Student: What is the target here, and which two sequences do we start from?

Tutor: The target is subunit 6B of the trafficking protein particle complex from the yeast Malassezia, possibly one domain of it; the complex helps tether transport vesicles to membranes. The binder is a nanobody, a single antibody domain that makes contact mainly through three loops, CDR1 to CDR3.

Target: MAATLAQSAAYKTKRANDMVAQLHLDDPDARVPPALSSADEAEMANSRMEAVGAHAGACLVERLATDRPRTKDTLERVKFVCKELWTTVWDKQIDNLRTNHRGVFVLQDNHFRPLLGVRDAPVYVAQQLAYATGIIQGALRRLGVAASVHADASAMPQCAFHVRVAT
Starting nanobody: EVQLAESGGGLVEPGGSLRLSCAASGRDFEIYTMGWGRQAPGKQRELVATISSDGSTKYVDSVKGRFTISRDNAKNTVYLQMNSLKPEDTAVYYCNAEILSEWGPGGDSWGQGTQVTVSS

This is the structural model for those sequences.
């Protein structure tokens, strides 16, 4: 029983992947539209990965309900994502949290684990960033915060997630 | 990382005015504390004015009442209006950007500088 908590991130990743697989259940006749460009296919895959992440993030908040969100404490909701949620998914906390206290937050991970050791794999990187972006957005939405999220991995394995709260 | 480019320096007579501008590039300009420092010949660089992300300003005593720092977040620009200039204001003026964090280390960036000369 105690070992299942240590494996929580792997379980949650598998569950998110299982939910995507359920969308393809028993449909061998699914017709692929002819001749999508590789750029179009990549963008569609990234959008699906972001949606998977958003669902996983919302589910994670429901399971991790250690504190109920307070009505006006957006910073505490973002801190929950930086600490409890990040640790559950990637086994570490965000390294730097920066904010102007007016709805802009920058969440910096200096050694983002999905990107460690990655070389010349832009499709993989884009999908990992889409998944992480989705998780943040979905978790915040479940906590009552509507926000846009943009990932910047220009200095890999460092990644910064720029969060802008909708007003 | 933010990149900074200063402009507006020049030669001016004592009592005159200049307006310095600093264009910043990079994401989320509004989270930085911006500032102006100066380095006179033979002296160490000193920070003379700052403006935080919420618009709060601070000045060193030698420039209070004569210098005004301001920022335009829509244009990613910070300004230093310098009035009643004195020969001792002669220096290279540098734009500064500092980011403070809720946790973890902050950051600090400086521009290339612009010369201000107040001839006596």
């Amino acid at each position: 029983m105690a070992a299942t908590l240590a494996q929580s991130a792997a379980y949650k990743t598998k569950r998110a992947n299982d939910m995507v697989a359920q969308l393809h259940l028993d449909d061998p006749d699914a017709r692929v539209p002819p001749a999508l460009s590789s750029a179009d296919e990549a963008e569609m895959a990234n959008s699906r990965m972001e949606a998977v992440g958003a669902h996983a993030g919302a589910c994670l908040v429901e399971r991790l309900a250690t504190d109920r969100p307070r009505t006006k404490d957006t910073l505490e909701r973002v801190k929950f994502v930086c600490k409890e949620l990040w640790t559950t998914v990637w086994d570490k906390q965000i390294d730097n949290l920066r904010t102007n206290h007016r709805g802009v937050f920058v969440l910096q991970d200096n050694h983002f684990r999905p990107l460690l050791g990655v070389r010349d794999a832009p499709v993989y990187v884009a999908q990992q960033l889409a998944y992480a972006t989705g998780i943040i957005q979905g978790a915040l939405r479940r906590l009552g915060v509507a926000a846009s999220v943009h990932a910047d991995a220009s200095a890999m394995p460092q990644c910064a997630f720029h969060v802008r709260v909708a007003t | 990382e933010v990149q900074l480019a200063e402009s507006g320096g020049g030669l001016v007579e004592p009592g005159g005015s200049l307006r310095l501008s600093c264009a910043a590039s990079g994401r989320d300009f509004e989270i930085y504390t911006m500032g102006w420092g100066r380095q006179a010949p033979g002296k160490q660089r000193e920070l003379v004015a700052t403006i935080s992300s919420d618009g709060s300003t601070k000045y060193v005593d030698s420039v209070k009442g004569r210098f005004t720092i301001s920022r335009d977040n829509a244009k990613n620009t910070v300004y230093l209006q310098m009035n009643s200039l004195k020969p001792e204001d002669t220096a290279v003026y540098y734009c500064n950007a500092e980011i403070l964090s809720e946790w973890g280390p902050g950051g600090d960036s400086w521009g290339q500088g612009t010369q201000v000369t107040v001839s006596s």

Residues are counted straight along each chain, not by an antibody numbering scheme. Structures and effects on binding alike come from a prediction model; none has been measured in a laboratory.

Student: What does the target's site look like?

Tutor: Its center is a strand, Asp95 to Thr99, running into a loop at Asn100 to Arg102. On one side lies a helix with Leu75, Lys79, Cys82 and Lys83; on the other are strand residues Val104, Val106, His150, His162 and Arg164. In the starting model, CDR3 covers the helix and the central strand, while CDR1 faces the far strands. The nanobody's Glu102 pairs with the target's Lys79, and its Asp28 and Glu30 with the target's Arg164.

Student: The first variant combines three substitutions: Asp54 to Gly in CDR2, and Ile99 to Leu and Ser101 to Gly in CDR3. How does it do?

Tutor: It is disfavored by the calculation, so the starting design stays the template. There, Asp54 lies against the target's Arg102, Ile99 against Arg98, and Ser101 only grazes Leu97 and Arg98. The variant's complex is not modelled confidently enough to read new contacts. One plausible factor is that Gly54 has no negative charge to offer Arg102, but the three changes can't be separated.

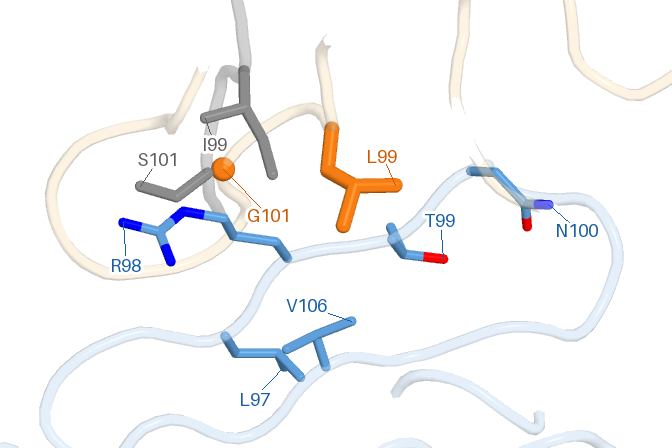
Ile99 to Leu and Ser101 to Gly, with the old side chains in gray, the new ones in orange and target residues such as Leu97, Arg98 and Thr99 in blue. Here and below, any dashes link polar atoms that lie close in one sampled model; a bond that most other predictions lack is treated as absent in the text.

Student: Next come Asp28 to Ser in CDR1, with Glu102 to Tyr and Pro105 to Ala in CDR3. Does that variant hold up?

Tutor: It is predicted to be neutral, and the template is unchanged. Ser28 keeps a hydrogen bond to the target's His162 but loses the salt bridge with Arg164. Tyr102 still packs on Leu75, Leu97 and Thr99, without Glu's salt bridge to Lys79. Ala105 keeps the backbone hydrogen bond to Asn96. New contacts, such as Arg27 bonding to the target's Gln158, may offset the lost charge pairs.

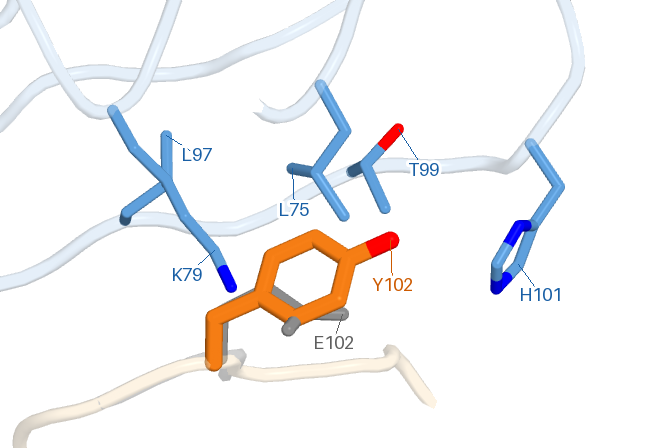
Glu102 to Tyr, near the target's Leu75, Lys79, Leu97, Thr99 and His101.

Student: What about Arg27 to Tyr and Asp28 to Arg in CDR1, together with Ser53 to Asn in CDR2?

Tutor: The modelled interface deteriorates, and the starting design remains the template. In it, Arg27 packs on the target's His150 and His162, Asp28 pairs with Arg164, and Ser53 sits at the fringe near Asn100 and Arg102. The variant has no reliable pose to compare. Arg28 would bring a positive charge towards the target's positive Arg164, a likely source of repulsion, though the other two changes may contribute.

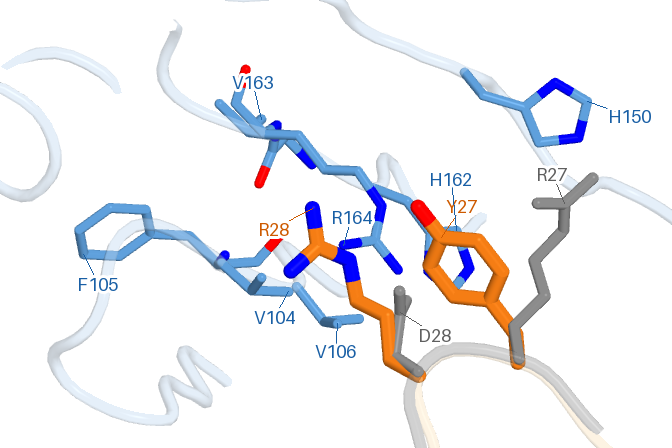
Arg27 to Tyr and Asp28 to Arg, laid onto the earlier design's pose, near the target's His150, His162 and Arg164.

Student: Now a single substitution, Ile99 to Trp in CDR3. What does the larger side chain do?

Tutor: It is expected to be a stronger binder, and Trp99 is carried forward in the new template. Both Ile99 and Trp99 pack on the target's Arg98. Trp offers a broad aromatic face, which generally suits a positively charged Arg, so that is a reasonable inference for the gain. Nearby, Glu30 picks up a backbone hydrogen bond to the target's Asn100, while Ile31 gives up its packing there.

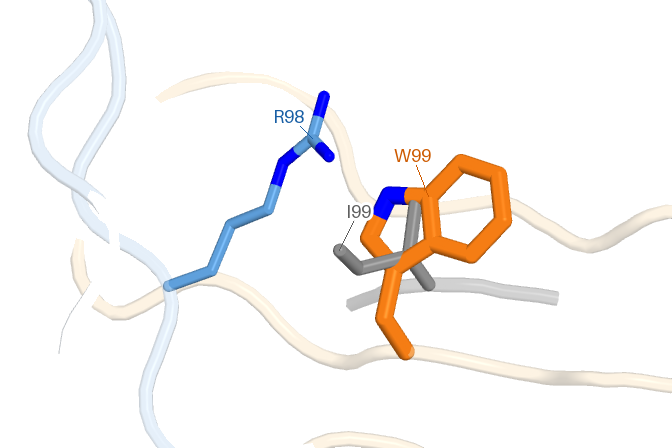
Ile99 to Trp, beside the target's Arg98.

Student: On that template, the next variant has Glu30 to Pro in CDR1, Asp54 to Gly in CDR2 and Trp99 to Leu in CDR3. How does it compare?

Tutor: It is predicted to be strongly deleterious, so the Trp99 template stays. Glu30 holds a salt bridge with the target's Arg164, Asp54 lies against Arg102, and Trp99 against Arg98. The variant's pose is too uncertain to show what replaces them. Neither Pro30 nor Gly54 carries a charge to offer those Arg residues, which may explain part of the loss; no single change can be blamed.

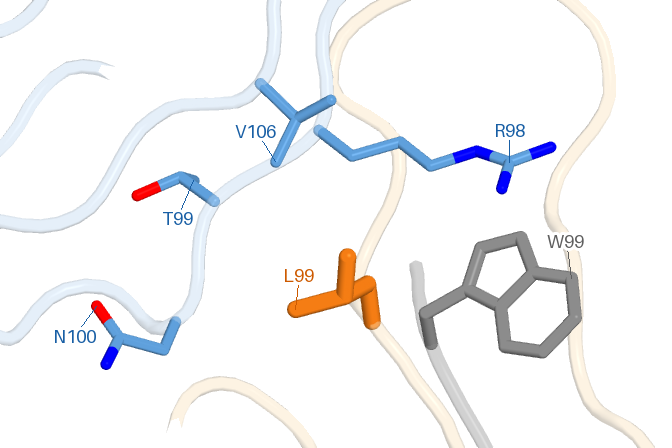
Trp99 to Leu, near the target's Arg98, Thr99, Asn100 and Val106.

Student: Take Leu100 to Ser, in CDR3. Does swapping a greasy side chain for a small polar one matter?

Tutor: Hardly: the calculation sees no real difference, and the template keeps Leu100. Either side chain only brushes the target's Arg98 and Thr99. With so little contact at stake, tolerance is unsurprising. The model also shows Ser101 bonding to the backbone of the target's Leu97, and Trp103 reaching Lys83, without a clear overall benefit.

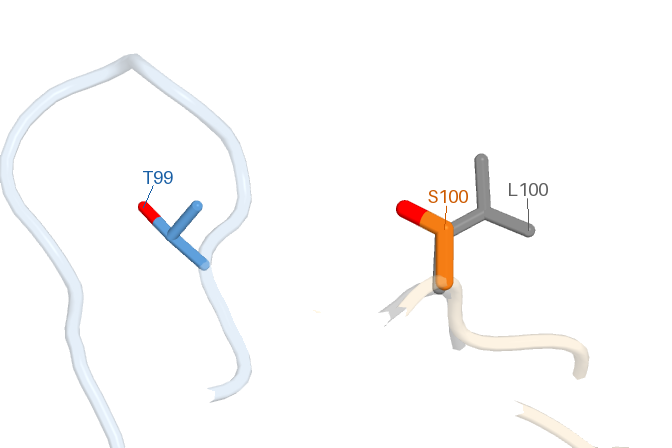
Leu100 to Ser, near the target's Thr99.

Student: And Ser101 to Thr, one position along?

Tutor: This one is predicted to be neutral too, and Ser101 stays in the template. Ser101 makes a hydrogen bond to the target's Asn96. Thr101 loses it and merely skims Asn96, Leu97 and Arg98, while Trp103 gains packing on Lys83. The prediction evidently puts little weight on that one hydrogen bond, perhaps because the new packing compensates.

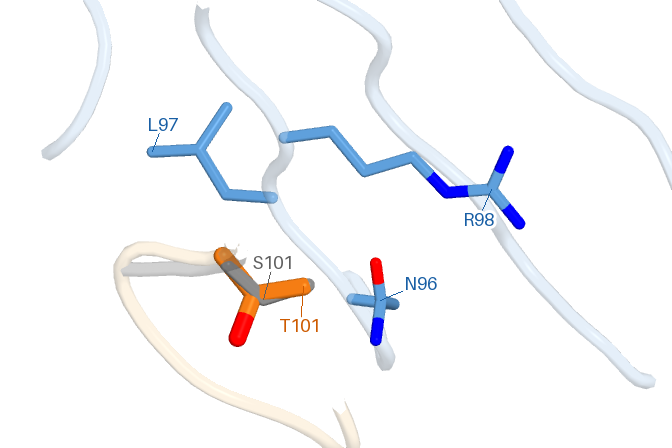
Ser101 to Thr, near the target's Asn96, Leu97 and Arg98.

Student: Back to position 100: Leu100 to Lys. Does a positive charge change the picture?

Tutor: No clear change is computed, so the template stands. Lys100, like Leu100, has only marginal contact with the target's Arg98 and Thr99, and Trp103 again touches Lys83. A Lys near an Arg might be expected to repel it, but the side chain probably sits too far out at the edge to matter much.

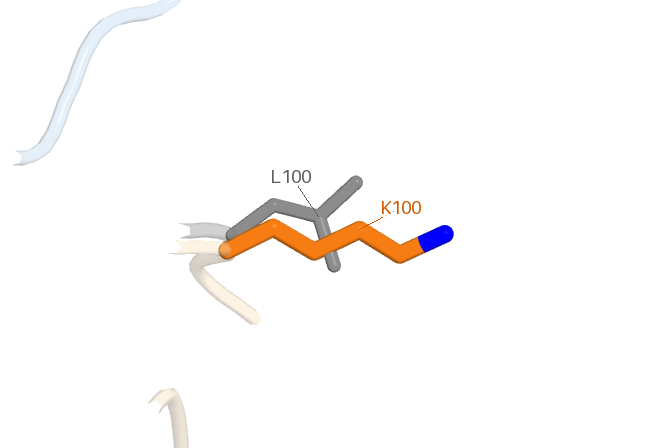
Leu100 to Lys, where no target residue lies close enough to be drawn.

Student: Arg27 to Tyr appeared earlier in a group. What happens when it is made alone?

Tutor: By itself it is predicted to be neutral, and the template keeps Arg27. Tyr27 packs on the target's His150 and His162 just as Arg27 does. An aromatic ring can plausibly stack against His about as well as Arg can. This suggests that Tyr27 was not the main problem in the earlier group, although the template has changed since then.

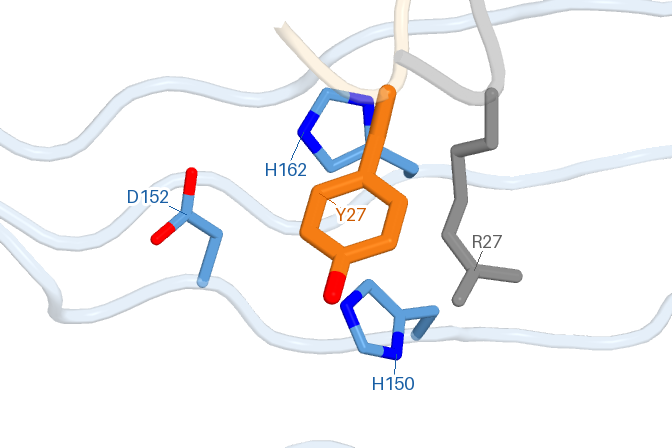
Arg27 to Tyr, near the target's His150, Asp152 and His162.

Student: Then Asp54 to Trp in CDR2, with Leu100 to Tyr and Glu102 to Ser in CDR3?

Tutor: That variant is expected to be a weaker binder, and the template is retained. Asp54 packs on the target's Arg102, and Leu100 contributes little. Glu102 does much more: a salt bridge with Lys79, a hydrogen bond to His101, packing on Leu75, Leu97 and Thr99, and backbone pairing with Leu97. No confident pose shows the replacements. Ser102 is short and uncharged, so losing the Lys79 pair is a fair suspicion, not a proven cause.

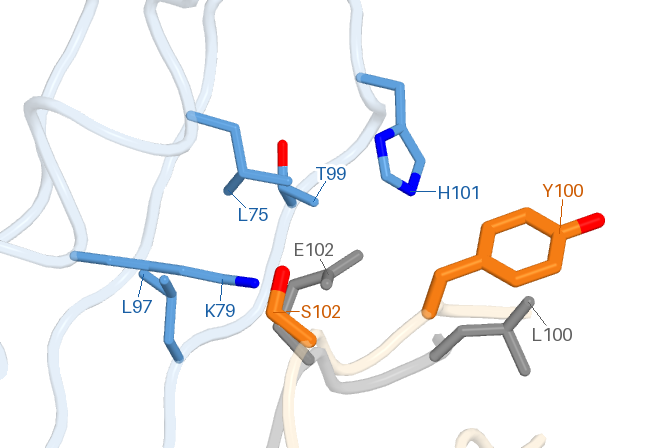
Leu100 to Tyr and Glu102 to Ser, near the target's Leu75, Lys79, Leu97, Thr99 and His101.

Student: What about Trp103 to Ile, in CDR3 against the helix?

Tutor: The modelled interface improves by a large margin, and Ile103 joins Trp99 in the new template. Trp103 packs on the target's Lys79, Cys82 and Leu97, and hydrogen-bonds to the backbone of Ile94. Ile103 gives up that bond and a backbone one to Asn96, but packs on Cys82, Lys83 and Leu97 and keeps the backbone pairing with Leu97. A compact, greasy side chain may simply suit this patch better than a bulky one.

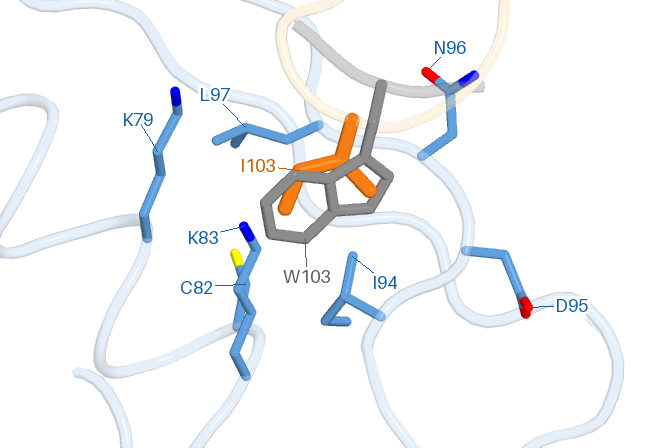
Trp103 to Ile, near the target's Lys79, Cys82, Lys83 and Leu97.

Student: Ile31 to Val, in CDR1, is a much smaller change. Does it register?

Tutor: Not noticeably; it is predicted to be neutral, and Ile31 stays in the template. Val31 still packs on the target's Thr99, Val104 and Val106, exchanging contact with Arg98 for Asn100. Around it, Asp28 moves its salt bridge from Arg164 to Arg98, and Glu1 loses its own with Arg98. Val is only slightly smaller and equally nonpolar, which fits the small effect.

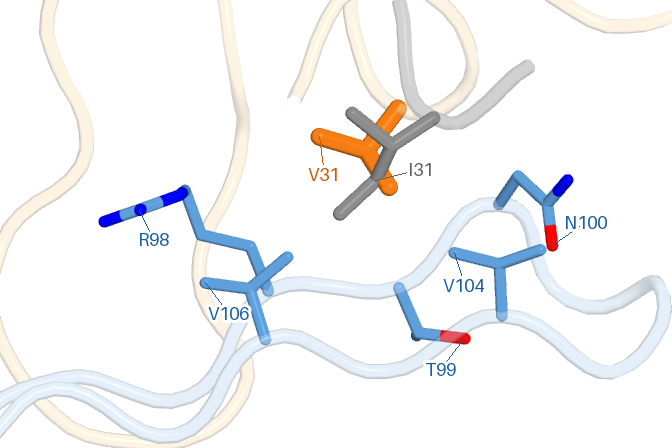
Ile31 to Val, near the target's Arg98, Thr99, Asn100, Val104 and Val106.

Student: The next variant has Arg27 to Thr and Ile31 to Tyr in CDR1, plus Ile103 to Asn in CDR3.

Tutor: It is strongly disfavored by the calculation, and the template does not change. Arg27 packs on the target's two His residues, Ile31 on Val104 and Val106 among others, and Ile103 on Cys82, Lys83 and Leu97. The variant's pose can't be trusted. Polar Asn103 is probably a poor match for the greasy surface around Cys82 and Leu97, but Thr27 and Tyr31 could share the responsibility.

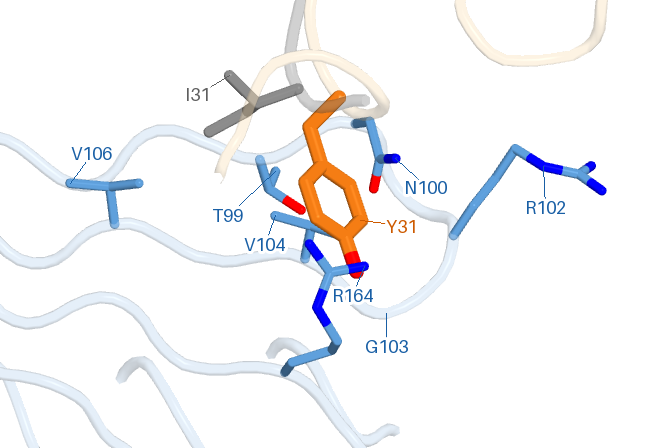
Ile31 to Tyr, laid onto the earlier design's pose, near the target's Thr99, Asn100, Val104, Val106 and Arg164.

Student: Now Glu102 to Met alone. Can a flexible, greasy side chain stand in for Glu?

Tutor: It is expected to be a far weaker binder, so Glu102 remains. Met102 still packs on the target's Leu75, Leu97 and His101, reaches Thr99, and keeps the backbone pairing with Leu97. What disappears is the salt bridge with Lys79 and the hydrogen bond to His101. Since Met carries no charge, the lost pairing with Lys79 is the likeliest reason. Even so, Tyr102 was tolerated in the early group, so the penalty may depend on the rest of the design.

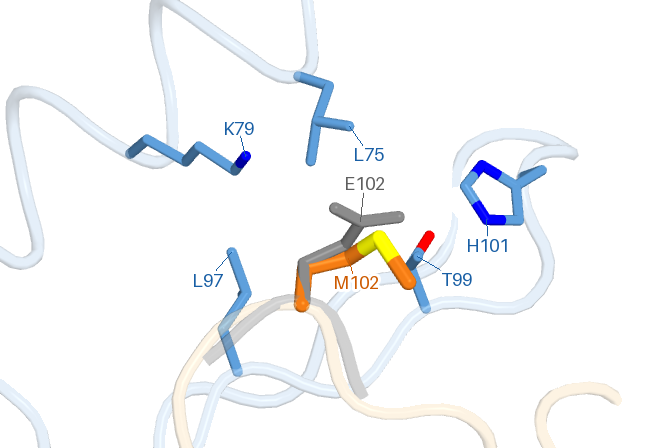
Glu102 to Met, near the target's Leu75, Lys79, Leu97, Thr99 and His101.

Student: And Tyr32 to Lys in CDR1, Asp54 to Tyr in CDR2 and Ile103 to Pro in CDR3, all together?

Tutor: Together they are predicted to be severely deleterious, and the template holds. Tyr32 only grazes the target's Arg98, Asp54 packs on Arg102, and Ile103 anchors CDR3 on Cys82, Lys83 and Leu97. Again, no dependable pose emerges. Lys32 would put a positive charge near Arg98, which may hurt, but the contributions can't be told apart.

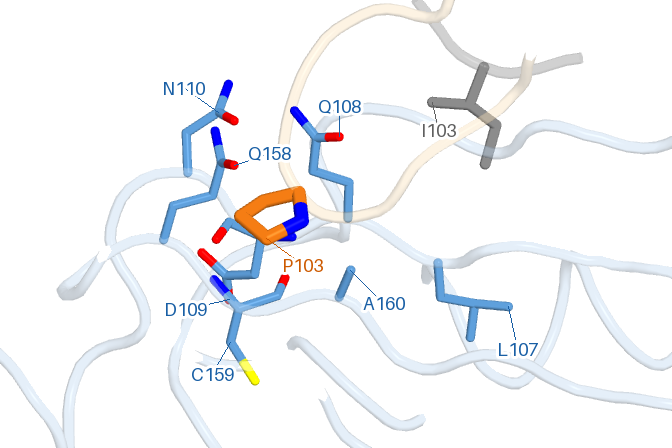
Ile103 to Pro, laid onto the earlier design's pose, with target residues such as Leu107, Asp109 and Gln158 drawn.

Student: What if Ile31 to Val in CDR1 is combined with Ser53 to Thr in CDR2 and Leu100 to Ser in CDR3?

Tutor: This combination is predicted to be beneficial, and all three substitutions enter the template. Val31 packs on the target's Arg98, Thr99, Asn100, Val104 and Val106. Thr53 now packs on Asn100, which Ser53 only grazed. Ser100 loses Leu100's backbone pairing with Thr99, and Asp28 again pairs with Arg98 instead of Arg164. Val31 and Ser100 each looked neutral alone, Ser100 on an older template. Thr53's extra methyl group may therefore help, but it was never tested alone.

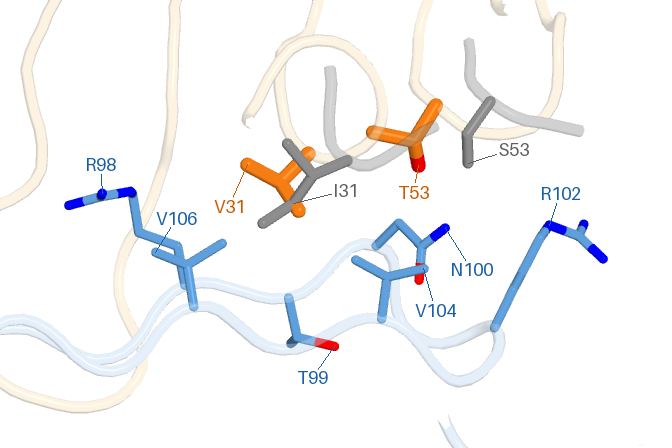
Ile31 to Val and Ser53 to Thr, near the target's Arg98, Asn100, Arg102, Val104 and Val106.

Student: So which design comes out on top?

Tutor: That last variant. It carries Val31, Thr53, Trp99, Ser100 and Ile103, and is expected to be a far stronger binder than the starting design.

Best design: EVQLAESGGGLVEPGGSLRLSCAASGRDFEVYTMGWGRQAPGKQRELVATISTDGSTKYVDSVKGRFTISRDNAKNTVYLQMNSLKPEDTAVYYCNAEWSSEIGPGGDSWGQGTQVTVSS

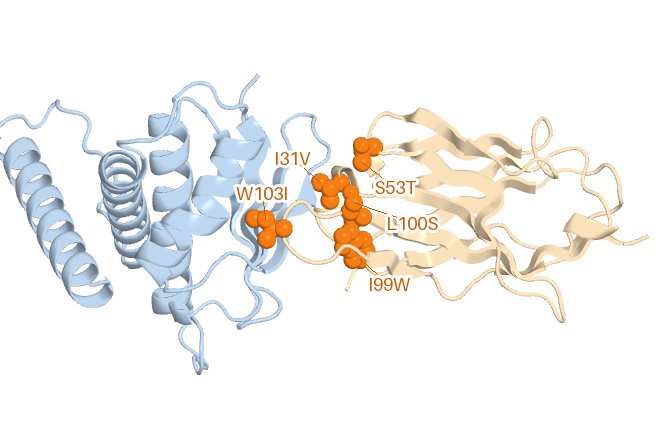
The whole complex, with the target in pale blue, the nanobody in pale orange and the side chains that differ from the start as orange spheres.

Student: What, then, does this target want from a binder?

Tutor: The predictions favor a CDR3 that does three jobs. Position 99 wants a broad aromatic, Trp, against the target's Arg98. Position 102 is best kept as Glu, facing Lys79 and His101: Met alone is costly, Ser fares poorly in a group, and Tyr is tolerated only in an early one. Position 103 favors compact, greasy Ile over Trp against Cys82, Lys83 and Leu97; Asn and Pro appear only in groups that do badly.

In CDR1, position 31 suits a modest nonpolar side chain, Ile or Val, near Val104 and Val106. Position 27 accepts Arg or Tyr beside the two His residues. Negative charges at 28 and 30 match the target's Arg98 and Arg164, though Ser28 is tolerated in one group. It seems wise to avoid adding positive charge at 28 or 32, but that evidence comes from groups.

Thr53 is promising but not isolated. Every replacement of Asp54 sits in a losing group, so keeping Asp there is cautious, not proven. Positions 100 and 101 tolerate several side chains and offer room for other needs.